# Fitting a minibinder's sheet to enolase

The starting design was a 93-residue minibinder that sat with one face of its β-sheet against enolase, while a nearby loop reached over to a short helix on the target.

The target sequence, possibly a single domain of the protein: MSTLPRRFEILLVPEHVEDRGGAAVEDSAVRTAVVETTGERGASGYPRYAGHGIVADVDPETRTVEALLVDGSELDYGLTALVRDWEPG

The starting binder: GIYKTIAYLRNKKTGKAEELAKFSVAGKSFEEAARLSLEVVIKELEERGKRVRLLSFEPFEQPPNSKKSDYALADLTVDGEPFLLHMFFRRIN

Predicted starting complex, target first:
Amino acid sequence: MSTLPRRFEILLVPEHVEDRGGAAVEDSAVRTAVVETTGERGASGYPRYAGHGIVADVDPETRTVEALLVDGSELDYGLTALVRDWEPG
Amino acid sequence: GIYKTIAYLRNKKTGKAEELAKFSVAGKSFEEAARLSLEVVIKELEERGKRVRLLSFEPFEQPPNSKKSDYALADLTVDGEPFLLHMFFRRIN
């Protein structure tokens, strides 16, 4: 039996690096944040995570962001959001 | 055409990035709009009292059917510190 992760790391990166390896993604991120489950689903139908001004609905099977607000607004064009598993410590 | 530009400035030593500016420029082509946008960013930094030196500038135009934004990268120093400027563009007419 599997459960939804309690936390994810969200990276906001330029669109042109989203398909690259982790080093390029890390070096290009304009913002990173750890988000925590809210325990609810967004209007998207996917589990909602929040933290540090980010609200993200995440498809837990594909590890993709299905809806996103950054400081209450849409993500700026030219950027995309990536999801990583988050490990404490 | 008219291009909306969003500029982010990343400090290469700390890795911190901040949105610097959002504005529009009128350019005959993407490459002209990118160059004009760079001039706007440099003037903005200079108006804030910063000494700016441009080291390199590369505009990148996306293919016609791409859903990704055109972008440009610039290496520059701001008061002697190394920064990377990312600019993202959206044509609005």

In the middle of the interface, the binder's F88 lay against target residues P14, Y77, G78 and L79. The binder's Y8 rested on the target's V30 and L79 and hydrogen-bonded to D76, while its loop residues K68 and S69 met the target's E15.

All the structures here were computed, and every effect on binding is a prediction that no experiment has checked. Each mutant was built on and compared with the best design up to that point, called the parent. Mutations always refer to the binder.

## The first strand and the target's E26–A29 stretch

R10K shortened an arginine that leaned on the target's D27 and hydrogen-bonded to the backbone of D27 and A29. The mutant ranked higher than the starting design and became the parent. Lysine kept those bonds, added one to the backbone of E26 and settled against A29. Its compact charged tip may fit this cluster of carbonyl oxygens better than arginine's broad, flat one.

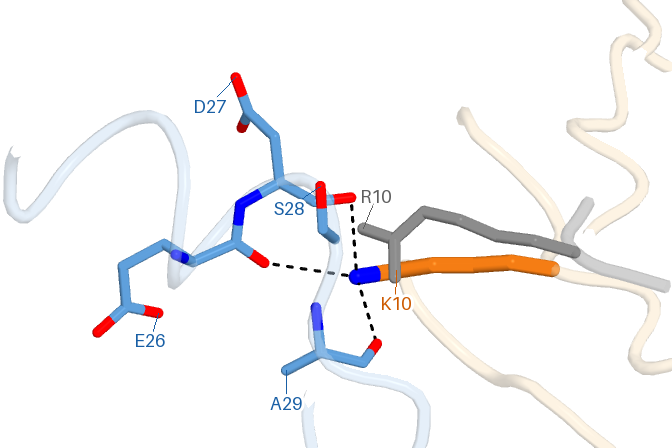
R10K, with the old side chain in gray, the new one in orange and target residues E26, D27, S28 and A29 in blue. Here and below, any dashes link polar atoms that lie close in one sampled model; the description keeps to bonds found in a majority of the models.

T5V, K10V, Y71S and F88R came together. T5 had only grazed the target's Y77, K10 held the E26–A29 backbone, Y71 lay against H16, and F88 covered the central patch. This mutant scored far below the parent, and its position on the target could not be modelled reliably. Losing the lysine's hydrogen bonds or putting a charge on a mostly nonpolar patch could each be costly, but their effects could not be separated.

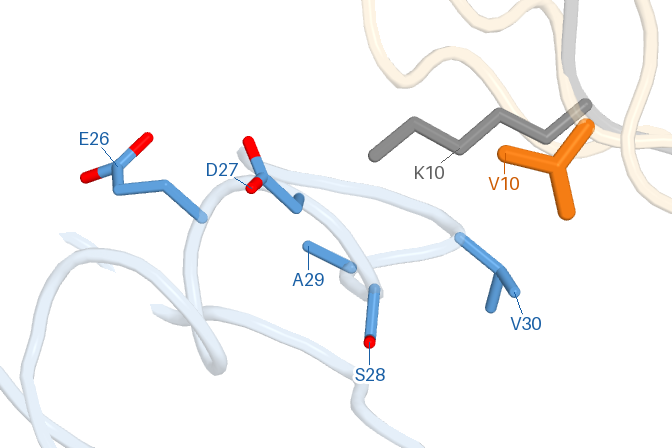
K10V near target residues E26 through V30, with the mutant overlaid on the parent's pose.

## Around the target's D76

E19K reversed the charge of a second-strand glutamate that sat close to the target's D76, another acid. It ranked far higher and was carried forward. K19 formed a salt bridge with D76, while the binder's K22 gave up its own. Since one bridge replaced another, much of the gain probably came from removing the repulsion.

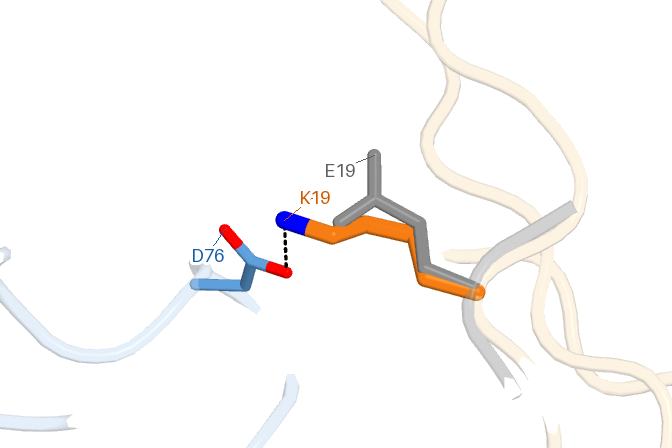
E19K beside the target's D76.

The next mutant combined I6V, K19R, F89I and R90K. In the parent, I6 touched the target's D76 and Y77, K19 paired with D76, F89 brushed Y77, and R90 rested on that same ring. The combination scored below the parent. R19 kept the salt bridge, I89 and K90 stayed by Y77, and the binder gained polar links from K22 to D76 and from S69 to E15. The shorter V6 no longer reached Y77, one possible cause of the drop.

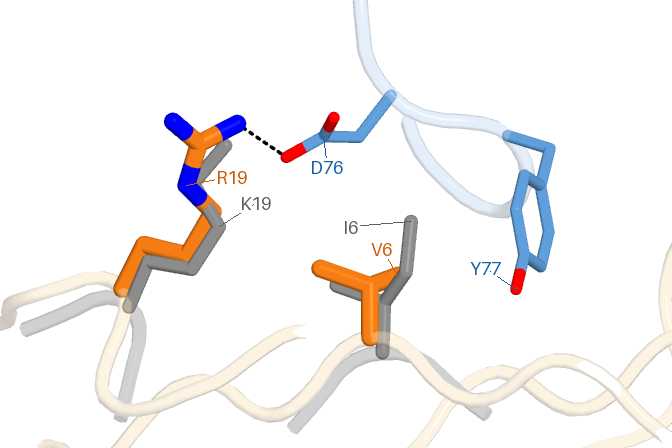
I6V and K19R with target residues D76 and Y77.

A17F, K19N, K68R and R90I were spread more widely. A17 had touched the target's V30, K19 bridged to D76, K68 engaged E15 and E18, and R90 lay along Y77. The result ranked far lower. F17 reached S28 as well as V30, I90 still met Y77, and R68 bridged to E18 and D19 but lost the bond to E15's backbone. N19 offered D76 only a neutral hydrogen bond, and the binder's K10 let go of E26 and A29. Those losses may have outweighed the new contacts.

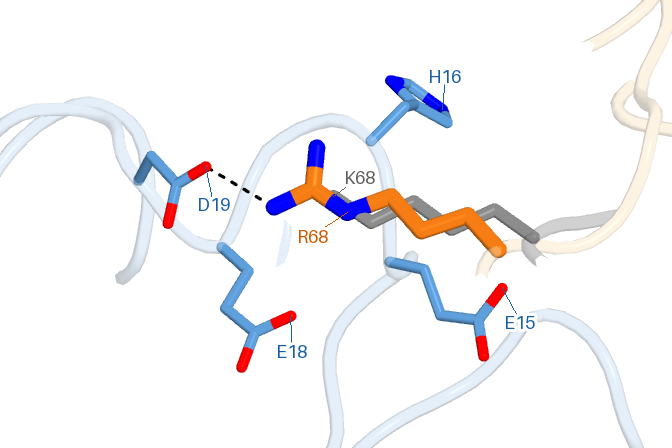
K68R among target residues E15, H16, E18 and D19.

## The sheet over P14, H16 and Y77

Another mutant carried A17I, Y71T, F88I and R90Y, replacing side chains that met the target at V30, H16, the central patch and Y77, respectively. It scored far below the parent. No dependable pose emerged, so the new contacts were unknown. Removing the rings at 71 and 88 may have left too little surface to seat the sheet.

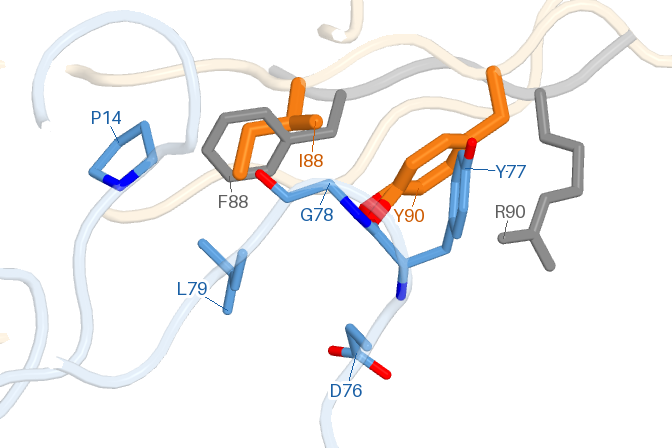
F88I and R90Y with target residues P14 and D76 through L79.

K4T, Y8I, K68D and L73G altered both sheet and loop. K4 had made a backbone hydrogen bond to the target's Y77, Y8 spanned V30, L79 and D76, K68 engaged E15 and E18, and L73 touched H16. Together they ranked far lower. T4 added a hydrogen bond to Y77, but I8 retained only V30, G73 had no lasting contact, and D68 put a negative charge beside E15. Thinner packing and charge repulsion were both plausible causes.

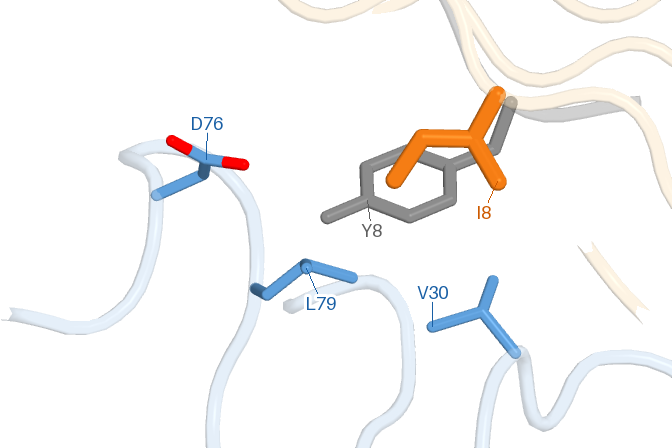
Y8I with target residues V30, D76 and L79.

T5V, Y8L, L73N and F88Y revisited several of these sites: T5 at the fringe of the target's Y77, Y8 across V30, L79 and D76, L73 on H16, and F88 in the middle. This set also scored far below the parent, and the prediction settled on no clear binding arrangement. Leucine cannot supply Y8's hydrogen bond, and a hydroxyl at 88 might be hard to bury, though neither mutation was tested alone.

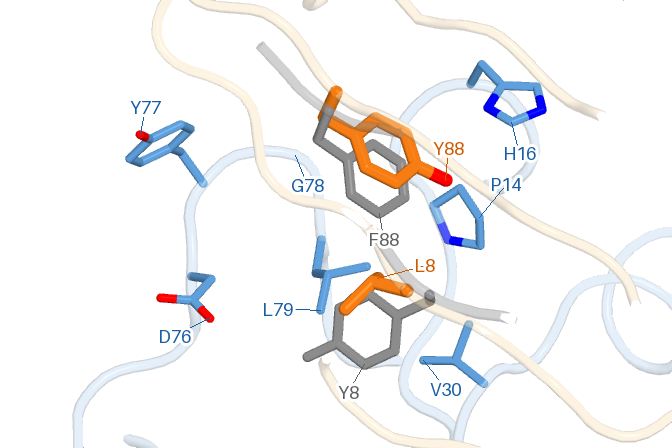
F88Y and Y8L amid target residues including P14, V30, D76, Y77 and L79.

K4E, S69V, L73E and L84R followed. K4 had bonded through its backbone to the target's Y77, S69 hydrogen-bonded to E15 and G78, L73 leaned on H16, and L84 had no consistent contact. The mutant ranked higher, and all four mutations passed into the new parent.

E4 kept its backbone bond while its side chain lay against Y77 and hydrogen-bonded to it. V69 held on to E15 and traded the G78 bond for packing against Y77. E73 hydrogen-bonded to H16, and R84 still made no stable contact. A closer fit around Y77 and a polar partner for H16 may both have helped, but no single mutation could be credited.

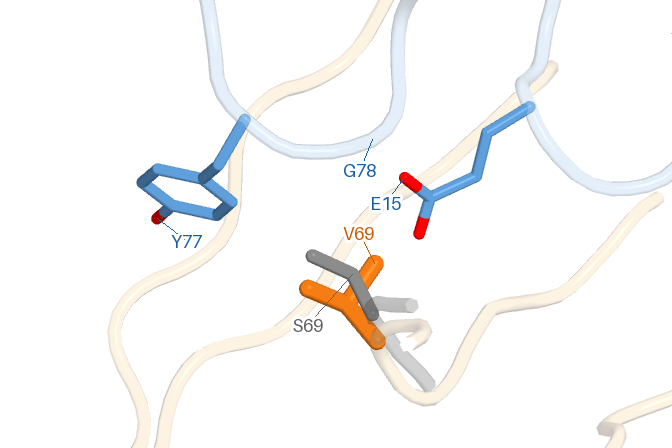
S69V with target residues E15, Y77 and G78.

## The binder's loop and helix

K68I put a branched, nonpolar residue in place of a loop lysine that, in this parent, simply rested against the target's E15. It scored far below the parent. I68 touched E15 and H16, but V69 lost its backbone bond to E15, E73 lost its bond to H16, and the binder's H86 exchanged contact with P14 for V30. Isoleucine may have shifted the loop and its neighbours, besides removing a positive charge from an acidic region.

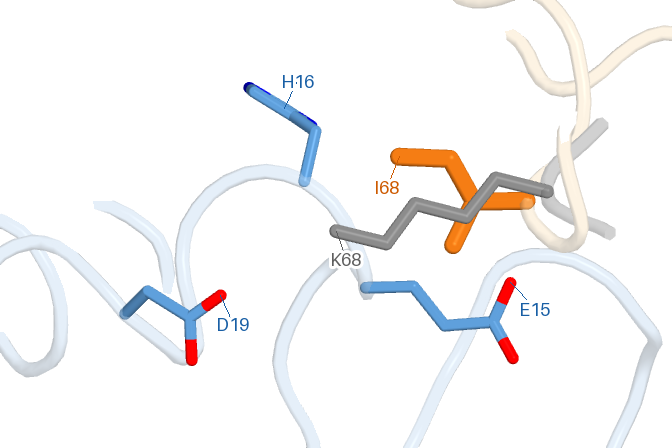
K68I near target residues E15, H16 and D19.

V40I enlarged a residue in the binder's first helix that had no sustained contact with the target. The mutant ranked lower. I40 did not engage the target either, so the contacts left this result unexplained.

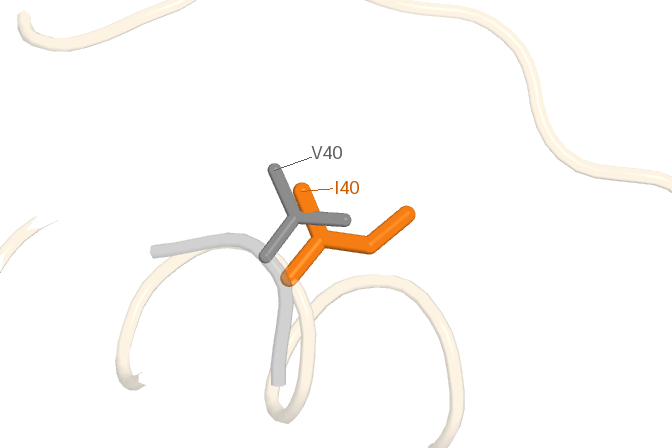
V40I, with no target residue near enough to be shown.

## The central patch and its rim

I6D, A17V, E73Q and F88W were tried as a group. I6 had touched the target's D76 and Y77, A17 met V30, E73 bonded to H16, and F88 occupied the central patch. The group scored far below the parent and could not be placed on the target with confidence. An acid next to D76 or an oversized ring at 88 might have been responsible.

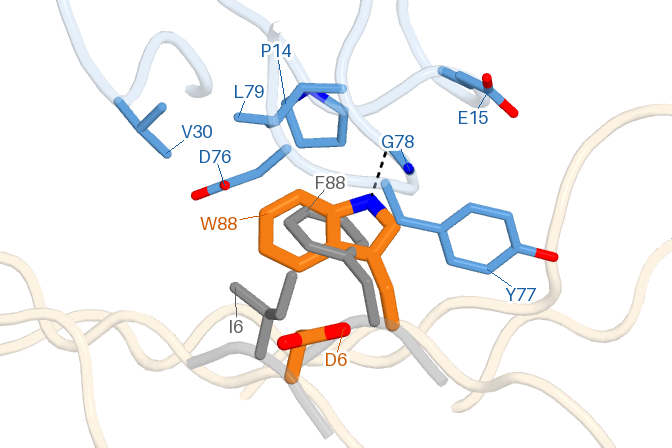
F88W and I6D with target residues including P14, D76, Y77, G78 and L79.

H86Y changed a histidine lying against the target's P14 and S28. It ranked about level with the parent, and H86 stayed. Tyrosine preserved the packing and added a hydrogen bond to S28. Such a bond may bring little if it merely replaces one to water.

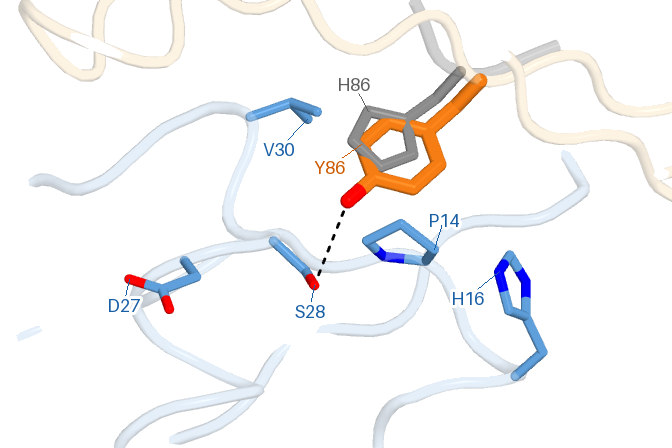
H86Y with target residues P14, H16, D27, S28 and V30.

Y8R replaced the tyrosine that now lay against the target's V30, D76 and L79 and hydrogen-bonded to D76. The mutant ranked far lower. Arginine formed a salt bridge with D76 and still touched L79, but lost V30. Charge pairing apparently could not make up for the ring's broad coverage, a reading consistent with the mutants that carried isoleucine or leucine here.

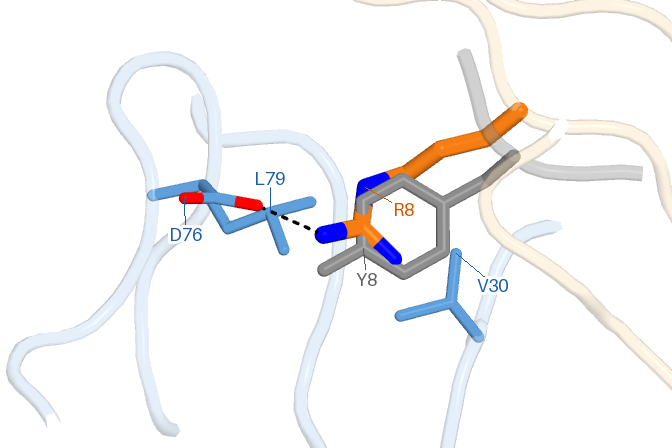
Y8R beside target residues V30, D76 and L79.

F88V exchanged the ring covering the target's P14, Y77, G78 and L79 for a small branched side chain. It scored far below the parent. V88 reached only Y77 and G78, and neighbouring contacts shifted, with the binder's V69 slipping off Y77. Valine was probably too short to span the patch, and a new salt bridge from K68 to the target's D19 did not compensate.

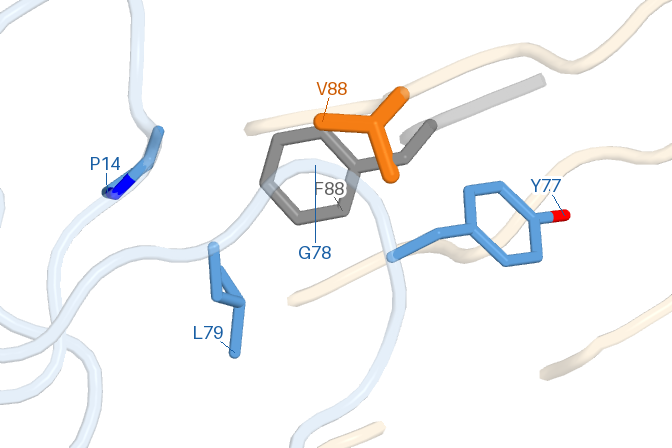
F88V over target residues P14, Y77, G78 and L79.

Y71W widened the aromatic residue resting on the target's H16. The mutant scored about the same as the parent and was not adopted. Tryptophan made the same contact, suggesting that either ring gave H16 enough surface.

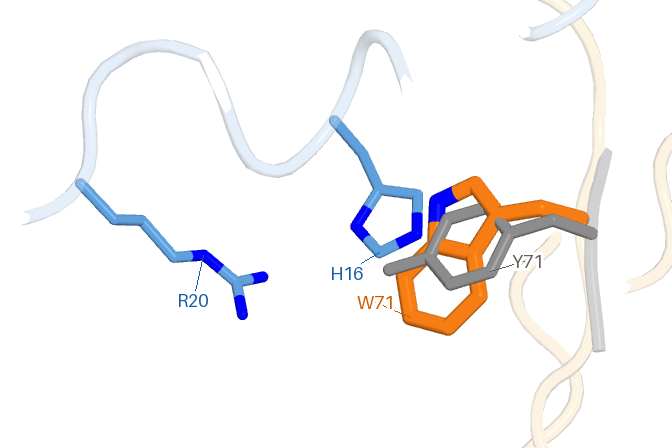
Y71W with target residues H16 and R20.

A17W introduced a large ring where alanine's methyl group touched the target's V30. This mutant ranked lower. W17 kept V30, reached S28 and hydrogen-bonded to the backbone of A29. Meanwhile the binder's K10 lost its bonds to the E26 and A29 backbone, gaining a salt bridge with D27, and Y8 lost its packing against D76. The ring may have crowded K10 out of position, since the same backbone bonds vanished in the mutant containing A17F.

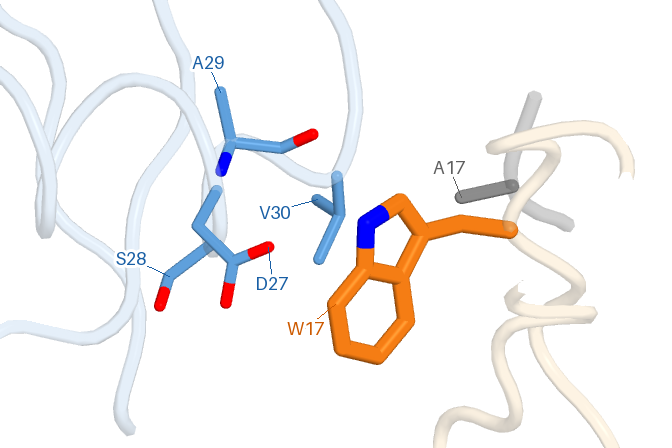
A17W alongside target residues D27, S28, A29 and V30.

## The interface as a whole

The best design carried K4E, R10K, E19K, S69V, L73E and L84R. It ranked far higher than the starting design, and its interface was predicted with confidence.

Its sequence: GIYETIAYLKNKKTGKAEKLAKFSVAGKSFEEAARLSLEVVIKELEERGKRVRLLSFEPFEQPPNSKKVDYAEADLTVDGEPFRLHMFFRRIN

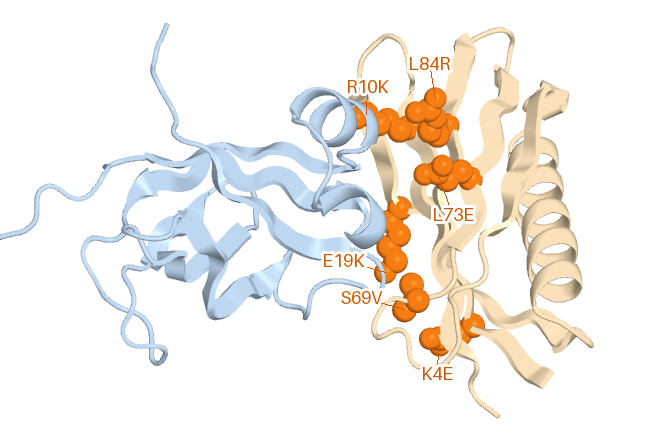
The final complex, with the target in pale blue, the binder in pale orange and the side chains that differ from the start as orange spheres.

The predictions favor a binder with an aromatic core: phenylalanine at 88 across the target's P14, Y77, G78 and L79, and tyrosine at 8 covering V30 and L79 while bonding to D76. Around that core, they favor lysine at 10 for the E26–A29 backbone, a positive charge at 19 facing D76, and lysine at 68 beside E15.

The best model also surrounds the target's Y77 with E4, I6, V69 and R90, and gives H16 a hydrogen-bonding partner in E73, though the evidence for these comes only from combined mutations. There is some freedom at 71, where tyrosine and tryptophan ranked alike, and at 86, where histidine and tyrosine did.

For predicted binding, the things to avoid are acids facing the target's D76 or, less certainly, E15, the loss of the ring at 8 or 88, and bulk at 17 that could displace K10. An added hydrogen bond or salt bridge is not expected to help when it costs the contacts that already seat the sheet.